The antibody Fv covered a surface of a Caudoviricetes DNA binding protein made up of a helical face and an adjoining pair of strands linked by a short loop. Exposed arginines and lysines made much of this surface basic, with acidic and nonpolar side chains lying among them.

Target sequence: MTMQHSTAEKRKRAERLVENLPDMLTASEVMEFFRVSRTTVGEWLKNGSLPGSMKIGRDWRIPKTDIIDLAIKMYGNTEETGEED

Starting design: VH: QVQLKESGPGLVAPSQSLSITCTVSGFSLTSYDVNWVRQPPGKGLEWLGMIEYNGNTDYNSALKSRLSISKDNSKSQVFLKMNSLHTDDTARYYCAREFDYVMDYWGQGTTLTVSS VL: DIQMTQSPASLSASVGETVTITCRASGNDPKGMAWYQQKQGKSPQLLVYYAKFLEDGVPSRFSGSGSGTQYSLKINSLQPEDFGSYYCQHSSNGLSTFGGGTKLEIK

Co-folded model of the target and the binder:
């Protein structure tokens, strides 16, 4: 039986990481937080990884809840990779 | 892959109108804004205006009375129209895709010469 | 409207030198501040976005900095391929403005 972290535990960790972020982020704030390029954030906006995001005029507005959800997915992938050792 | 390509008349007489088409591929005009920029020979870049994903337009205030930008999303085309041409409008004209206030992909540009 | 003052307009330097190009905005904090390189006969190419982030594929010898009304592009240890023209760009709602450009020439 493979041990898995609960979604609630992953969410608490993700929420602690983002606690100082605003409720709505700009694209540059997402880049800074995840330390990724604008091309990566552009792909996330295109492929639905940030589903609550919206474009208002020229501005992107990305809800903090999308950042939390994405971070939870990243924890899940990390846990699965390291679990078999 | 993202590409933009400008196409225009090359040579136009003063007082006539310019029409340039920017044909895009690799992205949707319903998701990205497009800017127009020109560069007179031997000189710097001048922003002309833009059209947003939703069709809203903004123009360089000095040129606003002579400019019109429009698009056809289904044809992946953006159009620049400029009226009442002067010889000072001689330049290379570029379209560029915008991501969040930054022009990340540029066309090769097309040269317009305004001469009698 | 925002005016951008880019300096110097022309700069001569040798391979291996470090150079700095500056832009001063007449207004505060843009929504986007970018730097573009234009090699002779070519389209502009994005180097730096949001004042400090390098575009993918841009060598780490380039760096951008600044905030408010003053911004800089620094090129450490110049290489032969770095010679050309450089433009800053201030972007805000409904407006975009380029600096006058800097022509960087080999000494």
């Amino acid at each position: 039986m493979t041990m898995q972290h609960s979604t609630a535990e992953k969410r608490k960790r993700a929420e602690r990481l983002v606690e100082n972020l605003p409720d709505m982020l700009t694209a540059s704030e997402v880049m800074e937080f995840f330390r990724v390029s604008r091309t990566t954030v552009g792909e996330w906006l295109k492929n639905g990884s940030l589903p609550g995001s919206m474009k208002i005029g020229r501005d992107w507005r990305i809800p903090k809840t999308d950042i939390i959800d994405l971070a939870i997915k990243m924890y899940g992938n990390t846990e699965e990779t390291g679990e078999e050792d | 892959q993202v590409q933009l390509k400008e196409s225009g008349p090359g040579l136009v007489a003063p007082s006539q109108s310019l029409s340039i088409t920017c044909t895009v591929s690799g992205f949707s005009l319903t998701s990205y804004d497009v800017n127009w920029v020109r560069q007179p020979p031997g000189k710097g870049l001048e922003w002309l205006g833009m059209i947003e994903y939703n069709g809203n337009t903004d123009y360089n205030s000095a040129l606003k009375s002579r400019l019109s930008i429009s698009k056809d999303n289904s044809k992946s085309q953006v159009f620049l129209k400029m009226n009442s041409l002067h010889t000072d409008d001689t330049a290379r004209y570029y379209c560029a895709r915008e991501f969040d206030y930054v022009m990340d992909y540029w066309g090769q540009g097309t040269t317009l010469t305004v001469s009698s | 409207d925002i005016q951008m003052t880019q300096s110097p307009a022309s700069l001569s330097a040798s391979v291996g030198e470090t150079v700095t190009i500056t832009c001063r905005a007449s207004g505060n904090d843009p929504k986007g501040m970018a730097w573009y390189q234009q090699k002779q006969g070519k389209s502009p190419q994005l180097l730096v976005y949001y004042a400090k982030f390098l575009e993918d594929g841009v060598p780490s010898r380039f760096s951008g900095s600044g905030s408010g009304t003053q911004y800089s592009l620094k090129i450490n240890s110049l290489q032969p391929e770095d010679f050309g023209s450089y433009y800053c760009q201030h972007s805000s709602n409904g407006l975009s403005t380029f600096g006058g450009g800097t022509k960087l020439e080999i000494k």

All structures, and all judgements of whether a mutation strengthened, weakened or maintained binding, came from computation rather than experiment. Residues were numbered sequentially along each chain, and each design was compared with its parent, the best design up to that point.

In the starting model, target Arg38 formed salt bridges with heavy-chain Asp104 and light-chain Glu55, while heavy-chain Phe99 lay against target Ala27, Arg38, Gly42 and Leu45. On the strands and loop, target Lys55 paired with heavy-chain Asp33, Arg58 with heavy-chain Glu98, and Asp59 with light-chain Lys31.

## Design 1

Heavy-chain glutamate 52 to isoleucine, with light-chain lysine 31 to serine and phenylalanine 53 to valine, was predicted to be deleterious. The isoleucine still met target Gly57 but no longer Arg58. Both smaller light-chain residues lost contact, removing a salt bridge to target Asp59 and packing against Glu32, which also lost its pairing with light-chain Lys52.

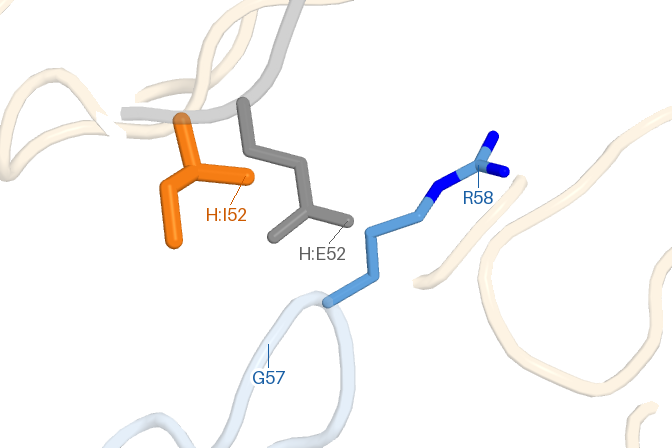
Heavy-chain glutamate 52 to isoleucine, with the old side chain gray, the new one orange, and target Gly57 and Arg58 blue. Throughout, dashed lines are the polar contacts of just the one model drawn; the text goes by what most predictions agree on, which may be fewer bonds.

## Design 2

Mutating heavy-chain glutamate 98 to leucine, phenylalanine 99 to histidine and tyrosine 101 to valine had a strongly negative predicted effect. No reliable binding mode emerged. The mutations removed the charge paired with target Arg58, made the ring facing Leu45 more polar, and eliminated the hydroxyl available to Asp59, any of which could have mattered.

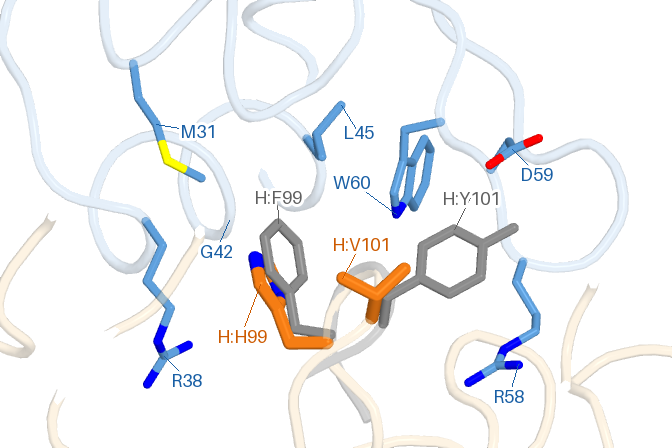
Heavy-chain phenylalanine 99 to histidine and tyrosine 101 to valine, laid onto the parent's pose near target Arg38, Leu45, Arg58 and Asp59.

## Design 3

A design carrying heavy-chain serine 31 to glutamine and glutamate 98 to glycine, plus light-chain tyrosine 50 to glutamate, was predicted to bind far worse. Its placement was uncertain. Glycine could not pair with target Arg58, and a carboxylate was probably a poor substitute for the ring that had covered target Ser28 and Met31.

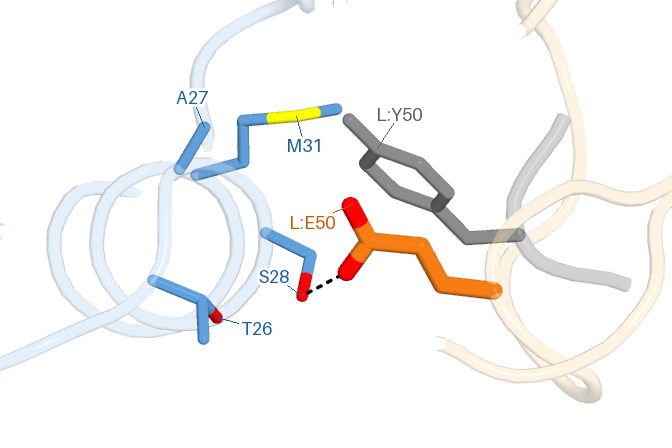
Light-chain tyrosine 50 to glutamate beside target Ser28 and Met31.

## Design 4

For heavy-chain tyrosine 101 to tryptophan with light-chain serine 92 to asparagine, the predicted effect was negative. Tryptophan kept the hydrogen bond to target Asp59 but stopped packing against it, suggesting a poorer fit for the larger ring. The backbone hydrogen bond to target Arg58 shifted from light-chain position 92 to Gly94.

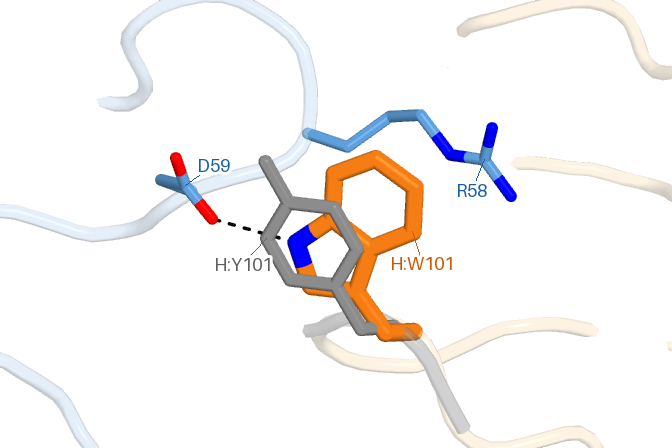
Heavy-chain tyrosine 101 to tryptophan beside target Arg58 and Asp59.

## Design 5

Heavy-chain aspartate 33 to tyrosine and phenylalanine 99 to histidine, combined with light-chain leucine 95 to proline, were predicted to be strongly deleterious. The complex could not be modelled with confidence. Plausible causes included loss of the acid facing target Lys55, weaker nonpolar packing on the helices, and a loop constrained by proline.

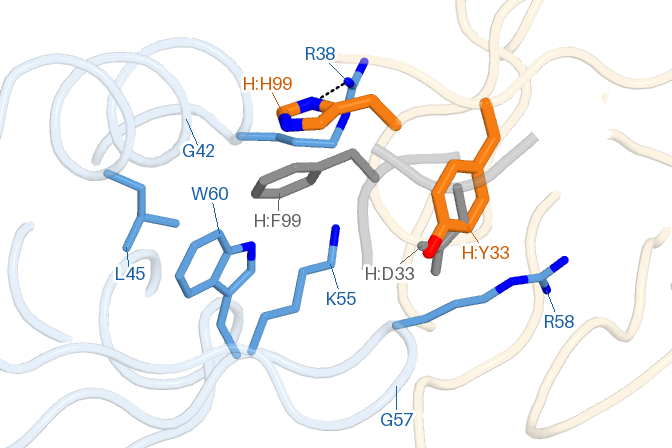
Heavy-chain phenylalanine 99 to histidine and aspartate 33 to tyrosine, with target Arg38, Leu45 and Lys55.

## Design 6

With heavy-chain aspartate 33 to glycine, aspartate 100 to arginine and tyrosine 101 to valine, the Fv was predicted to bind much worse. Arginine might have relieved the repulsion between heavy-chain Asp100 and target Asp59, but side chains that had bonded to target Lys55 and Asp59 were removed alongside it. No dependable structure was available to clarify the result.

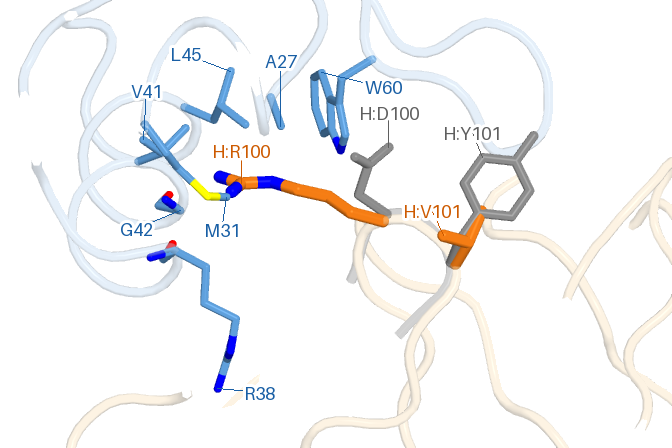
Heavy-chain aspartate 100 to arginine and tyrosine 101 to valine, superposed on the parent's pose near target Ala27, Arg38 and Trp60.

## Design 7

The predicted effect of heavy-chain tyrosine 53 to arginine and tyrosine 101 to tryptophan, with light-chain leucine 95 to tyrosine, was strongly negative. The binding geometry remained unresolved. Heavy-chain Tyr53 had rested on target Lys55 and bonded to its backbone, so arginine there may have introduced repulsion, while the larger rings may have crowded target Arg58.

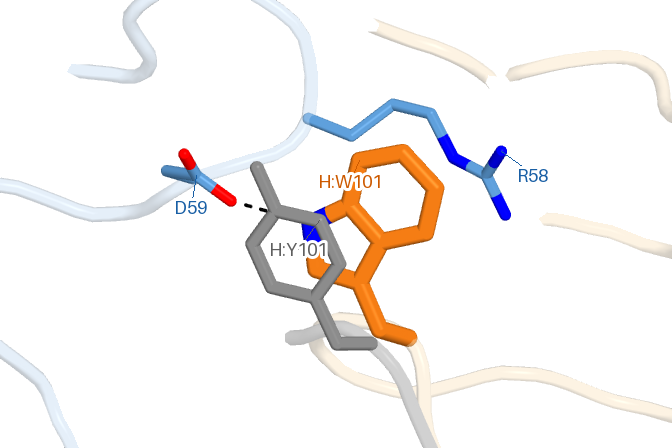
Heavy-chain tyrosine 101 to tryptophan, with target Arg58 and Asp59.

## Design 8

Light-chain proline 30 to threonine and phenylalanine 53 to arginine were predicted to be beneficial, and both were carried forward. Whereas phenylalanine had leaned on target Glu32, arginine lay along Met31 and hydrogen-bonded to the backbone of Val36, a role suited to its long stem and polar tip. Position 30 made no lasting contact before or after, although an indirect contribution remained possible.

Elsewhere, light-chain Asp56 and Ser96 gained hydrogen bonds to target Ser37 and Arg58, respectively. Together the gains apparently outweighed a lost salt bridge between light-chain Lys52 and target Glu32.

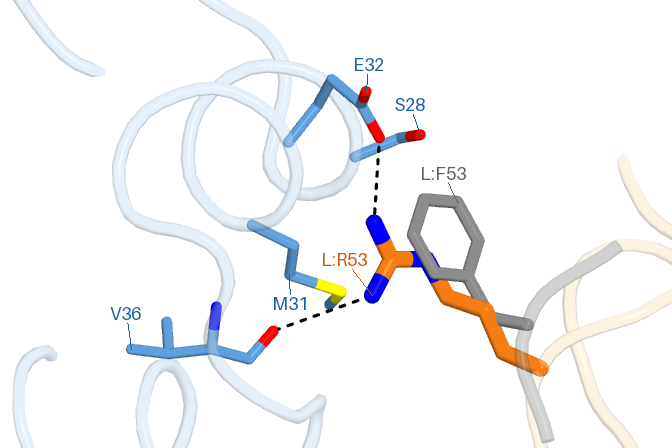
Light-chain phenylalanine 53 to arginine beside target Met31, Glu32 and Val36.

## Design 9

Heavy-chain aspartate 33 to glycine and tyrosine 101 to valine, with light-chain arginine 53 to tyrosine, gave a design predicted to bind far worse than the new parent. It had no well-defined orientation on the target. The replaced side chains had engaged target Lys55, Asp59 and Val36, so both halves of the site were probably disturbed.

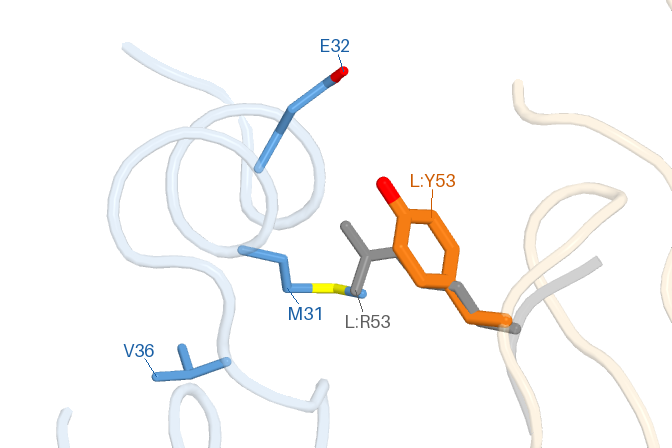
Light-chain arginine 53 to tyrosine near target Met31, Glu32 and Val36.

## Design 10

Heavy-chain glutamate 52 to tyrosine and asparagine 54 to aspartate, with light-chain serine 92 to threonine, had a positive predicted effect, and this design became the parent. The glutamate had only grazed target Gly57 and Arg58, whereas tyrosine packed against both, plausibly because a flat ring can settle on the backbone exposed at a glycine. The new aspartate made no persistent contact, and threonine preserved the backbone hydrogen bond to target Arg58.

Light-chain Leu95 gained its own backbone bond to that arginine, and heavy-chain Asp100 came against target Ala27. The benefit could not be assigned to any single mutation.

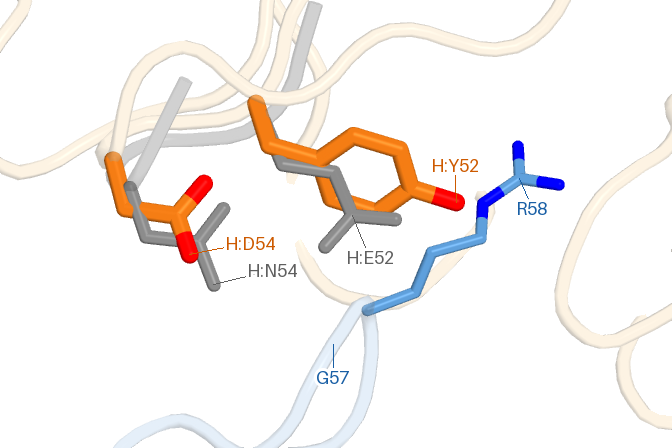
Heavy-chain glutamate 52 to tyrosine and asparagine 54 to aspartate, with target Gly57 and Arg58.

## Design 11

Combining heavy-chain glutamate 98 to leucine and tyrosine 101 to valine with light-chain asparagine 93 to glycine was predicted to be strongly deleterious. No trustworthy arrangement was obtained, but the aliphatic replacements could supply neither the salt bridge to target Arg58 nor a side-chain hydrogen bond to Asp59.

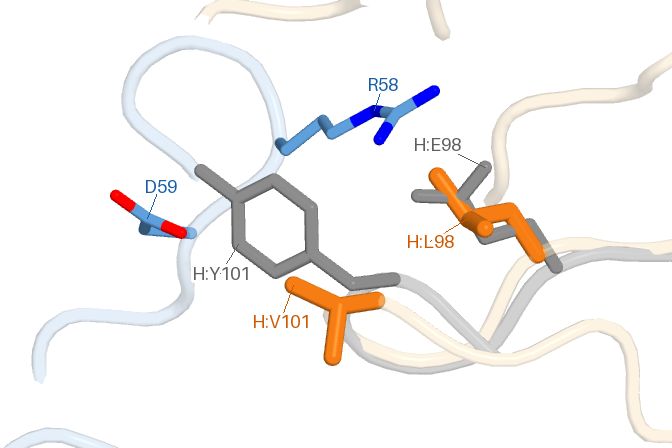
Heavy-chain tyrosine 101 to valine and glutamate 98 to leucine near target Arg58 and Asp59.

## Design 12

After mutation of heavy-chain tyrosine 52 to arginine, light-chain arginine 53 to tyrosine and light-chain threonine 92 to tyrosine, the Fv was predicted to bind worse. The new arginine only brushed target Gly57 and the like-charged Arg58, which also lost its hydrogen bonds to the backbone of light-chain positions 92 and 95. Light-chain Tyr53 stayed against target Met31 and bonded to Glu32, apparently without making up the difference.

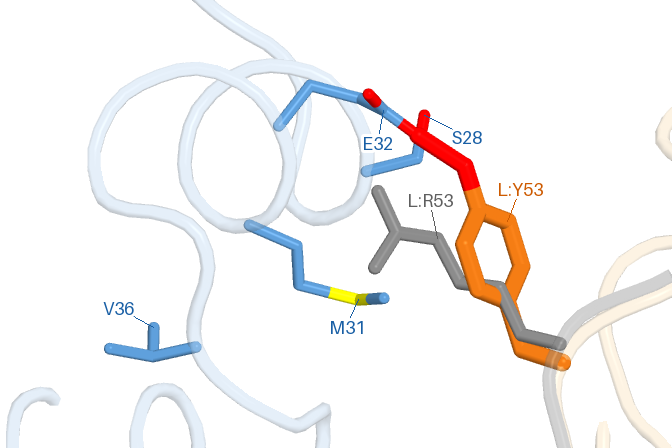
Light-chain arginine 53 to tyrosine among target Ser28, Met31, Glu32 and Val36.

## Design 13

Heavy-chain tyrosine 101 to lysine with light-chain threonine 92 to isoleucine had a large negative predicted effect. Lysine still lay against target Arg58 and formed a salt bridge with Asp59, but lacked the ring's packing on that aspartate. The isoleucine disengaged, and hydrogen bonds from heavy-chain Tyr53 to target Lys55 and from light-chain Asp56 to target Thr39 disappeared. A complementary charge seemed insufficient to offset these losses.

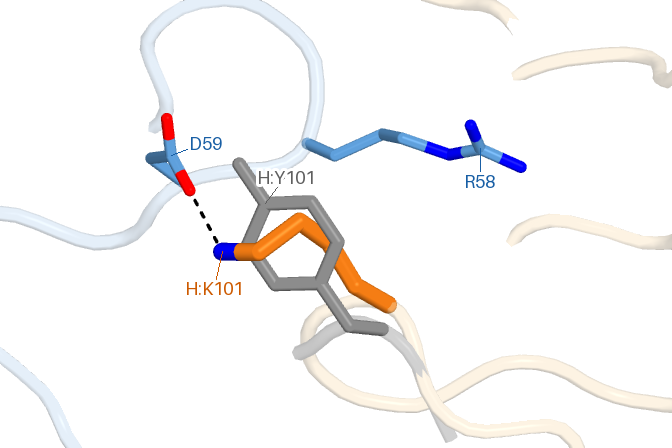
Heavy-chain tyrosine 101 to lysine beside target Arg58 and Asp59.

## Design 14

Light-chain lysine 31 to arginine, aspartate 56 to phenylalanine and threonine 92 to isoleucine were predicted to be roughly neutral, and the parent was retained. Arginine preserved the salt bridge to target Asp59 but approached the like-charged Arg61, and isoleucine kept the backbone bond to Arg58. Phenylalanine gave up hydrogen bonds to target Ser37 and Thr39. New contacts, including heavy-chain Phe99 against target Trp60, may have compensated.

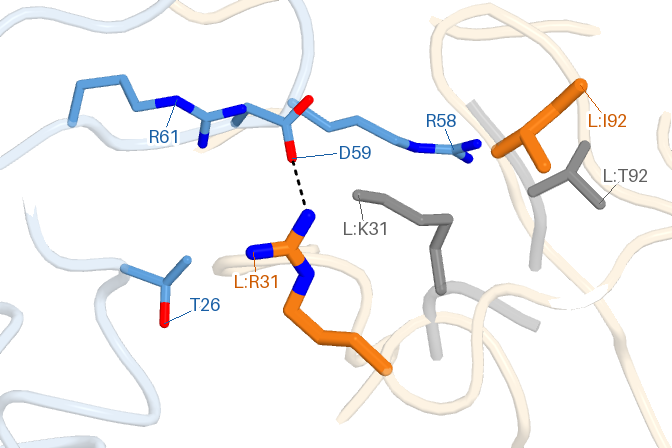
Light-chain lysine 31 to arginine and threonine 92 to isoleucine, with target Arg58, Asp59 and Arg61.

## Design 15

A design with light-chain aspartate 29 to asparagine, tyrosine 50 to glutamine and glycine 94 to glutamine was predicted to bind better and replaced the parent. The tyrosine had covered target Ser28 and Met31. Light-chain Gln50 left the methionine but both packed against and hydrogen-bonded to the serine, whose hydroxyl was a natural partner for an amide. Light-chain position 29 remained without stable contact and position 94 still only skimmed target Arg58, making the new bond a plausible cause, though it was not tested alone.

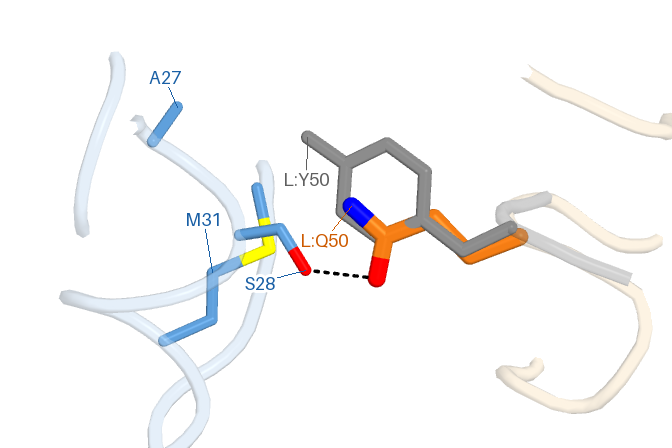
Light-chain tyrosine 50 to glutamine beside target Ala27, Ser28 and Met31.

## Design 16

The predicted effect was strongly negative for heavy-chain aspartate 33 to glutamate, asparagine 35 to phenylalanine and aspartate 104 to glutamate. The longer acids kept their salt bridges to target Lys55 and Arg38, and phenylalanine turned a marginal contact with Arg58 into packing. These contacts did not explain the decline.

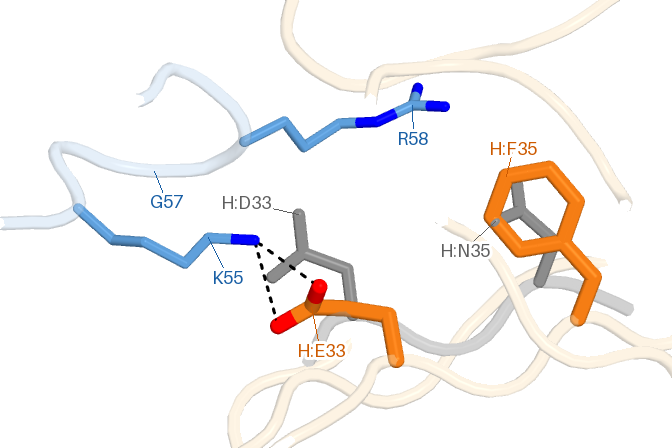
Heavy-chain aspartate 33 to glutamate and asparagine 35 to phenylalanine near target Lys55, Gly57 and Arg58.

## Design 17

Heavy-chain tyrosine 101 to tryptophan with light-chain leucine 95 to tyrosine was predicted to be strongly deleterious. Contacts with target Arg58 and Asp59 persisted, and the loss of light-chain Gln50 packing against target Ser28 hardly accounted for so large an effect. The added bulk may have strained the antibody loops.

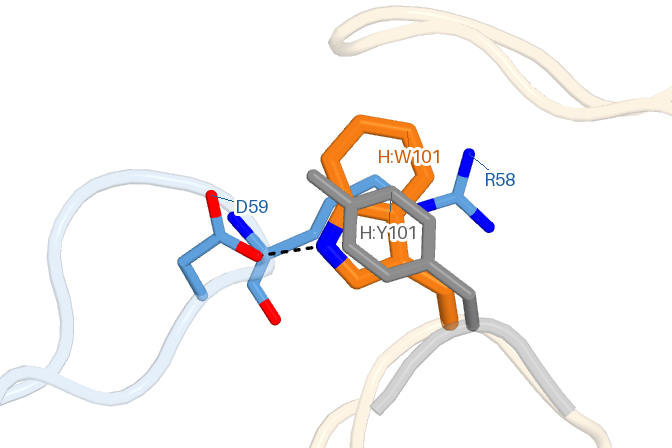
Heavy-chain tyrosine 101 to tryptophan next to target Arg58 and Asp59.

## The resulting interface

Design 15 was the best overall and was predicted to bind far better than the starting Fv, with moderate confidence in its modelled interface. It combined heavy-chain Tyr52 and Asp54 with light-chain Asn29, Thr30, Gln50, Arg53, Thr92 and Gln94. In this model, light-chain Arg53 paired with target Glu32 in place of its earlier contacts.

Final design: VH: QVQLKESGPGLVAPSQSLSITCTVSGFSLTSYDVNWVRQPPGKGLEWLGMIYYDGNTDYNSALKSRLSISKDNSKSQVFLKMNSLHTDDTARYYCAREFDYVMDYWGQGTTLTVSS VL: DIQMTQSPASLSASVGETVTITCRASGNNTKGMAWYQQKQGKSPQLLVYQAKRLEDGVPSRFSGSGSGTQYSLKINSLQPEDFGSYYCQHSTNQLSTFGGGTKLEIK

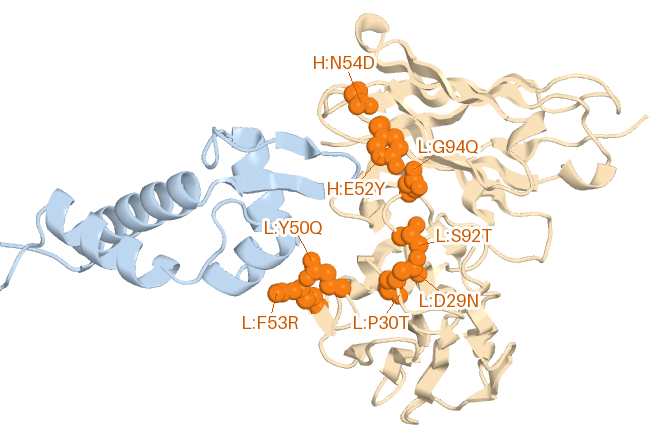
The final complex, with the target pale blue, the binder pale orange, and side chains that differ from the start as orange spheres.

The predictions favored a binder that surrounded target Arg58 and matched the neighbouring charges. This meant acids at heavy-chain positions 33 and 98, tyrosines at heavy-chain 52, 53 and 101, a basic residue at light-chain 31, and backbone hydrogen bonds from light-chain 92 and 95. On the helical face, the favored designs retained nonpolar heavy-chain Phe99 and the acids facing target Arg38, heavy-chain Asp104 and light-chain Glu55. Flexible polar side chains, glutamine at light-chain 50 and arginine at 53, appeared to suit the region around target Ser28 and Glu32.

The predictions disfavored designs that removed the acids facing target Lys55 or Arg58, put arginine at heavy-chain 52 or 53, or added bulk at heavy-chain 35 or light-chain 95. Every design that replaced heavy-chain Tyr101, whether with valine, lysine or tryptophan, was predicted to bind worse. Because mutations were always made together, these preferences were better supported for combinations than for individual residues.